The target is an Asp23/Gls24 family envelope stress response protein from Nocardiopsis.

Target sequence: MNPSRGSSEADASRPDGGAGSADASTGAEEGHRRERTAREIADRVRGLSDVADLSAGAFRTITTFTPGDRIEGVAVREDDVAIGVVLRCGRPIPEVAAEIRALVAPMAPGRRVDVSVEDVVADVPDRA

Starting antibody Fv, numbered sequentially along each chain: VH: EVQLVESGGGLIQPGGSLRLSCAASGFIFYIASFSWVRQAPGKGLEWVSVIDSEGNSLYADSVKGRFTISRDNSKNTLYLQMSSLRAEDTAVYYCARELKGRLIYWGQGTMVTVSS VL: DIQMTQSPFTLSASVGDRVTITCRASQSISNYLNWYQQKPGKAPKLLIYAASSLYSGVPSRFSGSESGTDFTLTISSLQPEDFATYYCQQTESNSPTFGQGTKVEIK

Predicted complex (target, then binder):
Amino acid sequence: MNPSRGSSEADASRPDGGAGSADASTGAEEGHRRERTAREIADRVRGLSDVADLSAGAFRTITTFTPGDRIEGVAVREDDVAIGVVLRCGRPIPEVAAEIRALVAPMAPGRRVDVSVEDVVADVPDRA
Amino acid sequence: EVQLVESGGGLIQPGGSLRLSCAASGFIFYIASFSWVRQAPGKGLEWVSVIDSEGNSLYADSVKGRFTISRDNSKNTLYLQMSSLRAEDTAVYYCARELKGRLIYWGQGTMVTVSS
Amino acid sequence: DIQMTQSPFTLSASVGDRVTITCRASQSISNYLNWYQQKPGKAPKLLIYAASSLYSGVPSRFSGSESGTDFTLTISSLQPEDFATYYCQQTESNSPTFGQGTKVEIK
Repeated sequence: MNPSRGSSEADASRPDGGAGSADASTGAEEGHRRERTAREIADRVRGLSDVADLSAGAFRTITTFTPGDRIEGVAVREDDVAIGVVLRCGRPIPEVAAEIRALVAPMAPGRRVDVSVEDVVADVPDRA
Repeated sequence: EVQLVESGGGLIQPGGSLRLSCAASGFIFYIASFSWVRQAPGKGLEWVSVIDSEGNSLYADSVKGRFTISRDNSKNTLYLQMSSLRAEDTAVYYCARELKGRLIYWGQGTMVTVSS
Repeated sequence: DIQMTQSPFTLSASVGDRVTITCRASQSISNYLNWYQQKPGKAPKLLIYAASSLYSGVPSRFSGSESGTDFTLTISSLQPEDFATYYCQQTESNSPTFGQGTKVEIK
């Protein structure tokens, strides 16, 4: 949830969009491929024991929009994949971020993987 | 224990300037995003500004060009520099820890009064 | 800007009552809606996020729901500590706006 930005309807990045003589139908297929990639990345990252949740960031830029839905915490762009996470307290942030980058890199070949740590939470959420 | 403590409020004349501070503790400051929210006496809440961990910021239209949100990660402190103050800026100013669009921790606020 | 219209402005109720507060968005905001509670002289505190998710430590008598652009906060059995002002907030846009508030007073 991104309180300070209006929903950015456009993810401005598209992998290889507009390359060569591709037509509009090629763009639609690439959009579906980005969507599937984003879902797979989200599922794999969410499965890591150090990851408590995904996060779209304060400006909700780490989002993949789909018809009727959105995948928060993963943005597959032309030149990069951005991943926003909330980590569990325990391990050094740089170590966990590096592991996330390594996990995701083979799922998005040719793209830089950027990990944004949005919060660190204690054990099971505190019942304050 | 998470704490956010605002300071720097006071009485100022229209056209004046004032800097608010928000000292934070009990969480990792440099990864956090923060907002300022204000509340005029007897009125509702109004969002003012947000800053993310990289220093990117957004502002409510009512304060654009007059207010600047900033942070000093070495001091675990959030700032709101206010200039060209107007009577309608009179309010209690809260700093709040933002996470996923939620204002999960709030300070107790500091009062700013803009009056002749 | 997305306008958030709360109703009622003031509500008188007794301990044990079921209380319902409504917030209407001027356009679709999906589930990007939070509810906050504020007692006099105190800062607000988060109750509900994502329209219906209960924040940590908030009593289960609080619940949220949505239908289109209408959002509802319900207190199933009002307790003495629930007399406060309640605000909704949309977070769909770059200018996250609050409703005007609903003051819940003792009858």

All structures and effects on binding described here are predicted by computer, not measured.

## Design 1: heavy position 99

Heavy Leu99Tyr replaces a CDR-H3 leucine that rests against target Asp119. Predicted affinity falls, and the starting design is kept. The variant cannot be placed reliably on the target, so its contacts are unknown; the larger, stiffer ring may not fit the leucine's space.

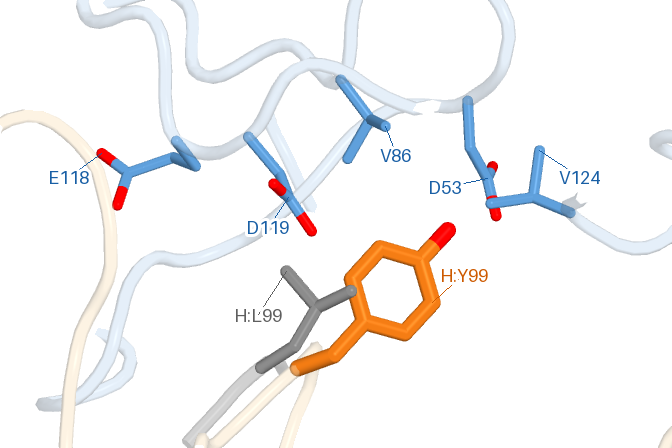
Heavy Leu99Tyr near target Val86 and Asp119, with the old side chain in gray, the new one in orange and target residues in blue. In every panel, a dashed line is a polar contact in that particular model; the text follows the consensus of the predictions, so the two can differ.

## Design 2: light position 92

Light Glu92Lys reverses the charge of a CDR-L3 residue that forms salt bridges with target Arg60 and Arg70, and a backbone hydrogen bond to Arg60. The variant is predicted to bind more weakly and is dropped. Its position on the target is uncertain, but a lysine facing two arginines would plausibly turn attraction into repulsion.

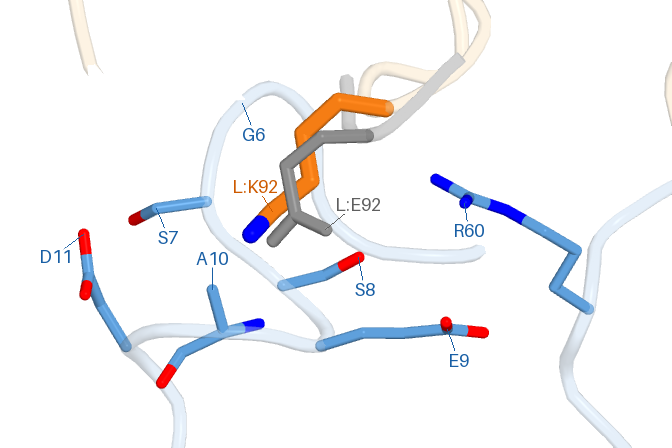
Light Glu92Lys with target Arg60 and residues Gly6 to Asp11.

## Design 3: heavy position 31 and light position 50

This design carries heavy Ile31Leu + light Ala50Ser. Heavy Ile31, in CDR-H1, lies against target strand residues Val117, Asp119 and Val120, while light Ala50, in CDR-L2, has no consistent contact. Predicted affinity rises sharply, making this the best design so far.

Heavy Leu31 keeps the two valines but leaves Asp119, and light Ser50 still makes no lasting contact. The antibody shifts, so that heavy Arg97 gains a hydrogen bond to the target Val120 backbone and heavy Lys100 packs against target Asp53. This reseating may explain the gain, though neither mutation can be credited alone.

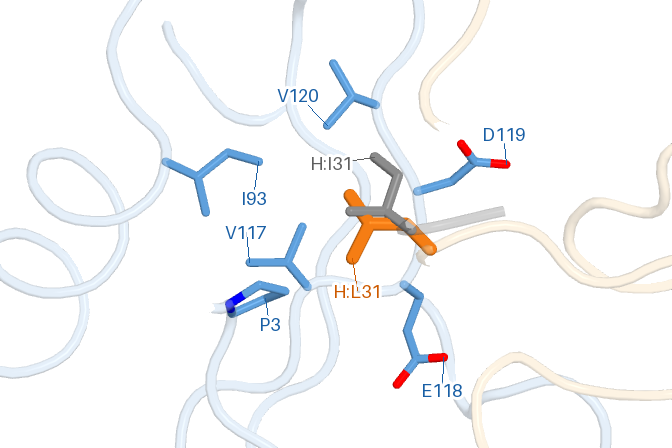
Heavy Ile31Leu with target Ile93 and Val117 to Val120.

## Design 4: heavy positions 32 and 54

Heavy Ala32Arg + Glu54Val changes a CDR-H1 alanine that grazes target Asp119 and a CDR-H2 glutamate with no regular partner. The pair is expected to hurt badly and is discarded. No dependable binding arrangement emerges. Arginine may crowd the space beside Asp119, but the valine could also contribute.

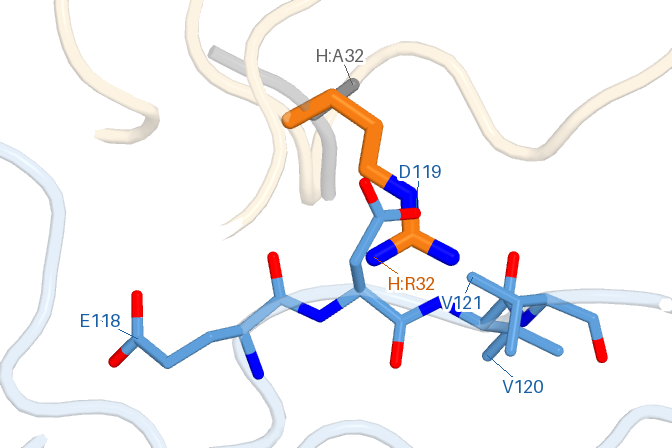
Heavy Ala32Arg, laid onto the earlier design's pose, with target Glu118 to Val121.

## Design 5: heavy positions 30 and 31

Heavy Tyr30Ser + Leu31Ile alters neighbors in CDR-H1: Tyr30 brushes target Ile93, and Leu31 sits on target Val117 and Val120. The design is predicted to bind much more weakly and is set aside. With the complex poorly defined, the cause is unclear. Losing the ring or restoring isoleucine, which branches closer to the backbone, could disturb the loop's fit.

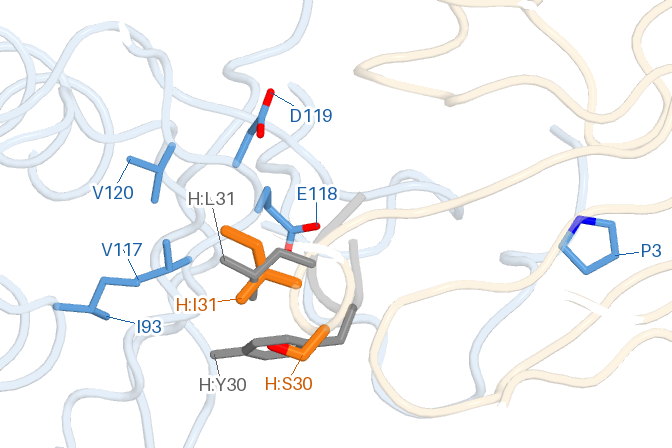
Heavy Tyr30Ser + Leu31Ile with target Ile93, Val117 and Val120.

## Design 6: heavy position 102

Heavy Arg102Asn removes a CDR-H3 charge that only just reaches target Asp53. Predicted affinity is essentially unchanged, and design 3 remains the best design so far. Heavy Asn102 has no persistent contact, while the antibody shifts and light Asn94 meets target Arg5. The arginine apparently contributes little, or the new contact offsets its loss.

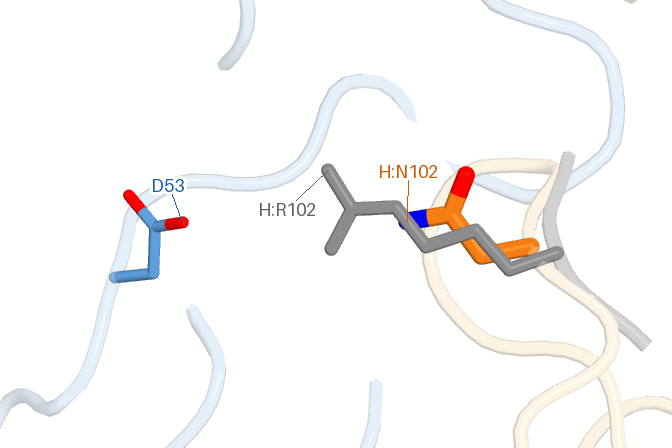
Heavy Arg102Asn with target Asp53.

## Design 7: heavy positions 31 and 54

Heavy Leu31Ile + Glu54Tyr changes the leucine on target Val117 and Val120 along with a glutamate that makes no stable contact. Predicted affinity falls steeply, and neither mutation is kept. The model finds no trustworthy placement. Sharing Leu31Ile with design 5 casts suspicion on isoleucine, but sharing the loss of heavy Glu54 with design 4 leaves another explanation open.

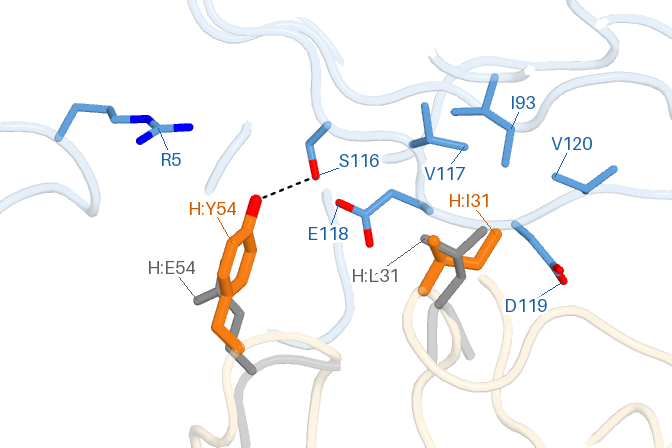
Heavy Leu31Ile + Glu54Tyr with target Ile93 and Ser116 to Val120.

## Design 8: heavy position 31

Heavy Leu31Tyr puts an aromatic ring in place of the leucine contacting target Val117 and Val120. This design is predicted to bind more tightly and becomes the best design so far. The tyrosine keeps both valines and adds target Asp119 and Ile93, the latter in a helix. Its broad ring probably covers this largely hydrophobic patch more fully than leucine or isoleucine can.

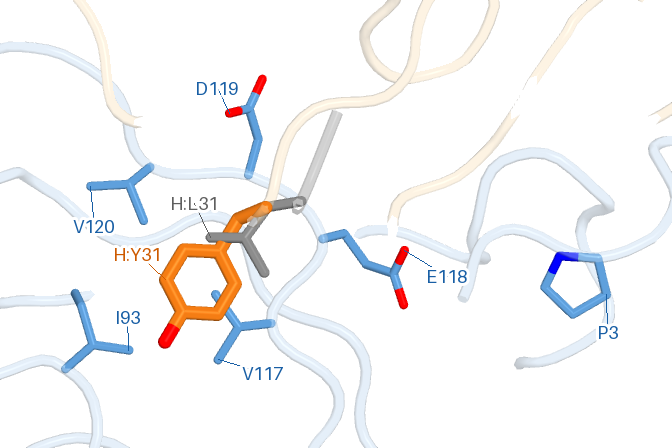
Heavy Leu31Tyr with target Ile93, Val117, Asp119 and Val120.

## Design 9: heavy positions 58 and 101

In heavy Leu58Glu + Gly101His, the CDR-H2 leucine packs against target Phe59, while the CDR-H3 glycine has no sustained contact. Predicted affinity rises, and both mutations join the best design so far.

Heavy Glu58 still lies against Phe59. Heavy His101 packs against target loop residues Ala58 and Arg60, hydrogen bonding to the Ala58 backbone and to Arg60. As the antibody shifts, light Thr91 gains a hydrogen bond to Arg60, light Glu92 loses its salt bridge to Arg60, and light Tyr32 loses its hydrogen bond to target Arg70. The histidine's new contacts are a plausible source of the gain, but its effect is not isolated.

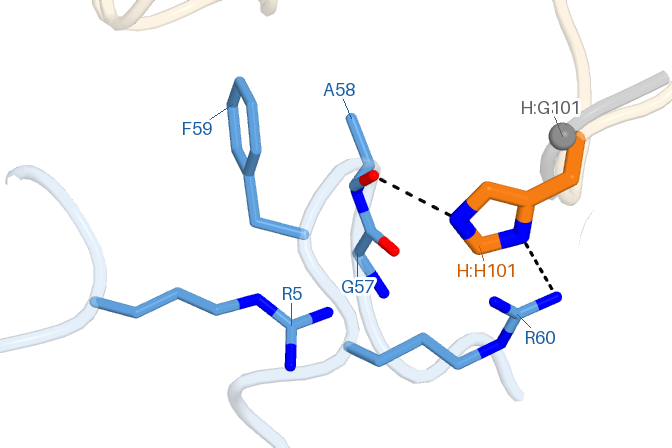
Heavy Gly101His with target Gly57 to Arg60.

## Design 10: heavy position 32 and light position 94

Heavy Ala32Arg + light Asn94Glu changes two marginal contacts: the alanine skims target Glu118 and Asp119, and the CDR-L3 asparagine skims target Asn2, Ala58 and Phe59. The design is predicted to bind far more weakly and is not retained.

Light Glu94 packs against Phe59. Heavy Arg32 forms a salt bridge with Asp119 and a hydrogen bond to the target Val120 backbone, exactly the bonds that heavy Arg97 now loses. The new arginine seems to displace an existing partner instead of adding to it, although the glutamate may share responsibility.

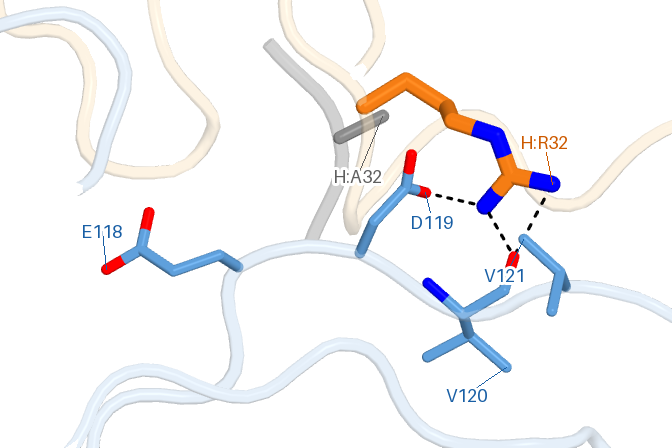
Heavy Ala32Arg with target Glu118 to Val121.

## Design 11: heavy positions 32 and 98

Heavy Ala32Asn + Glu98Gly replaces the alanine bordering target Glu118 and Asp119 and a CDR-H3 glutamate in faint contact with Asp119. Predicted affinity falls heavily, so design 9 stands. The contacts cannot be resolved. Asparagine may be too large here, as arginine may be, or glycine may loosen CDR-H3.

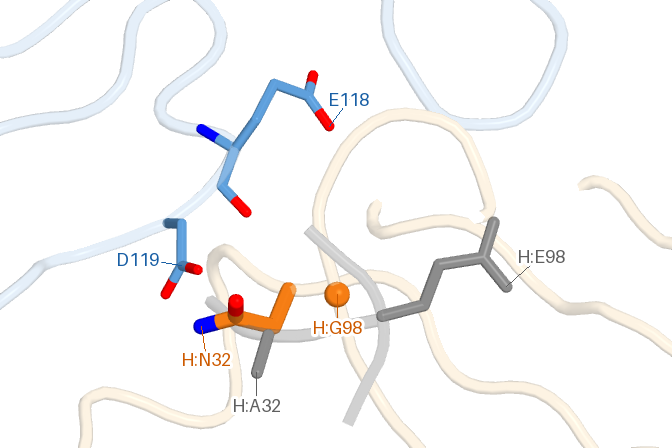
Heavy Ala32Asn + Glu98Gly with target Glu118 and Asp119.

## Design 12: heavy position 56

Heavy Asn56Ile makes a CDR-H2 residue lying against target Phe59 hydrophobic. Predicted binding stays about level, and the mutation is not adopted. Isoleucine contacts the same ring, suggesting that this position accepts polar and nonpolar side chains of similar size.

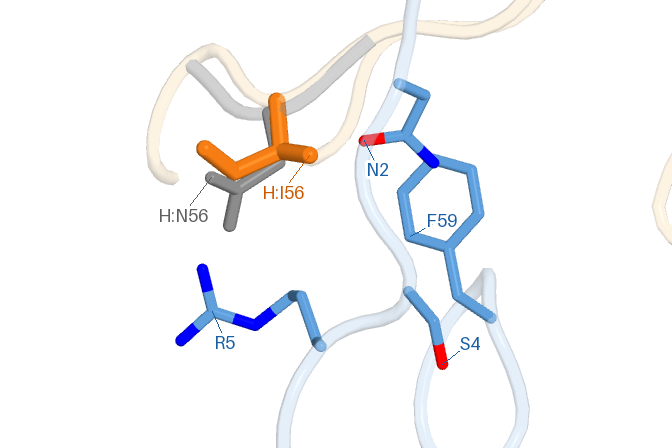
Heavy Asn56Ile with target Arg5 and Phe59.

## Design 13: heavy positions 31 and 58

Heavy Tyr31Ile + Glu58Leu restores two starting residues. The tyrosine covers target Ile93, Val117, Asp119 and Val120, and the glutamate touches target Phe59. The reversal is expected to hurt and is dropped. Heavy Leu58 keeps Phe59, whereas heavy Ile31 holds the strand but loses Ile93. That shorter reach fits the result of design 8, though position 58 may also matter.

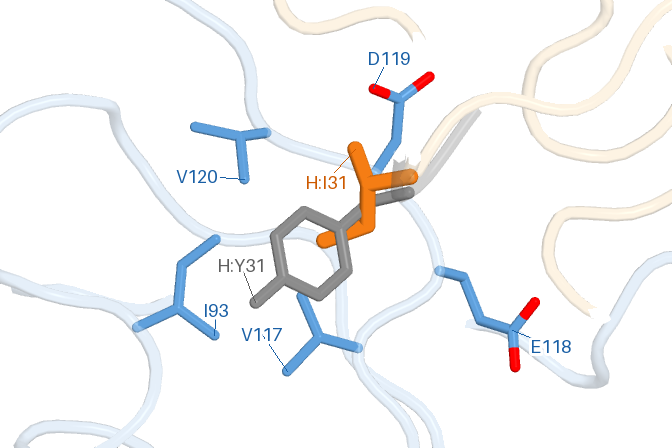
Heavy Tyr31Ile with target Ile93 and Val117 to Val120.

## Design 14: light position 91

Light Thr91Val changes a CDR-L3 residue that hydrogen bonds to target Arg60 through both backbone and side chain. Predicted affinity holds roughly steady, and threonine is kept. Valine has a similar shape and preserves the backbone bond, so the hydroxyl's bond appears dispensable.

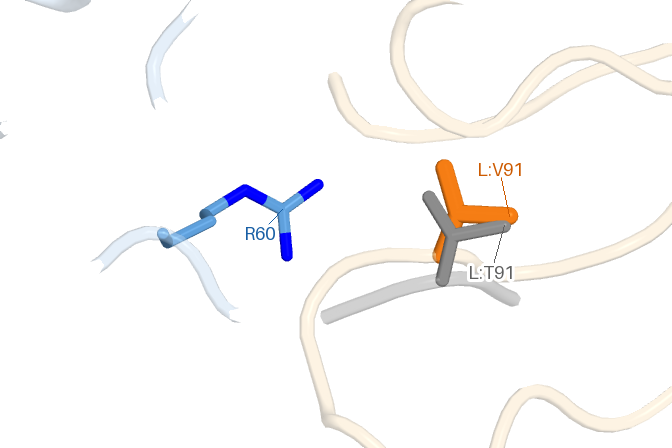
Light Thr91Val with target Arg60.

## What the predictions favor

Design 9 is the best overall. It carries heavy Ile31Tyr + Leu58Glu + Gly101His and light Ala50Ser, has a confidently modelled interface, and is predicted to bind much more tightly than the starting antibody.

Final sequence: VH: EVQLVESGGGLIQPGGSLRLSCAASGFIFYYASFSWVRQAPGKGLEWVSVIDSEGNSEYADSVKGRFTISRDNSKNTLYLQMSSLRAEDTAVYYCARELKHRLIYWGQGTMVTVSS VL: DIQMTQSPFTLSASVGDRVTITCRASQSISNYLNWYQQKPGKAPKLLIYSASSLYSGVPSRFSGSESGTDFTLTISSLQPEDFATYYCQQTESNSPTFGQGTKVEIK

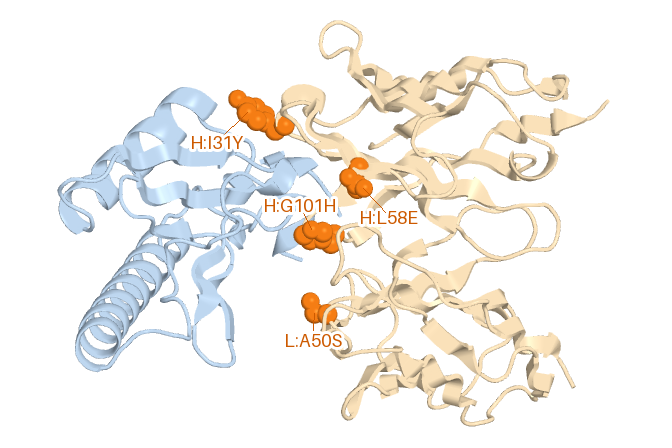
The final complex, with the target in pale blue, the antibody in pale orange and side chains that differ from the start as orange spheres.

On the target patch formed by Ile93, Val117 and Val120, the predictions favor a broad aromatic side chain at heavy 31, with heavy Ile28 also covering Val120. Target Asp119 is met by heavy Arg97 and Leu99, and target Asp53 by heavy Lys100. The roles of the isoleucine, arginine and lysine rest on modelled contacts alone.

Target Phe59 is surrounded by heavy Val50, Asp52, Asn56 and Glu58, and extra hydrophobicity at heavy 56 brings no predicted benefit. Around target Ala58 and Arg60, the favored design offers a ring capable of hydrogen bonding, heavy His101, and backbone bonds from light 91 and 92. Light Glu92 supplies a negative charge for target Arg70, while light Tyr32 lies across target Arg60, Arg70 and Glu72.

The predictions argue against lysine at light 92 and tyrosine at heavy 99. Less firmly, because these changes come only in pairs, they discourage enlarging heavy Ala32, returning to isoleucine at heavy 31 and replacing heavy Glu54. A new salt bridge deserves particular caution when it takes over a target residue that the antibody already holds.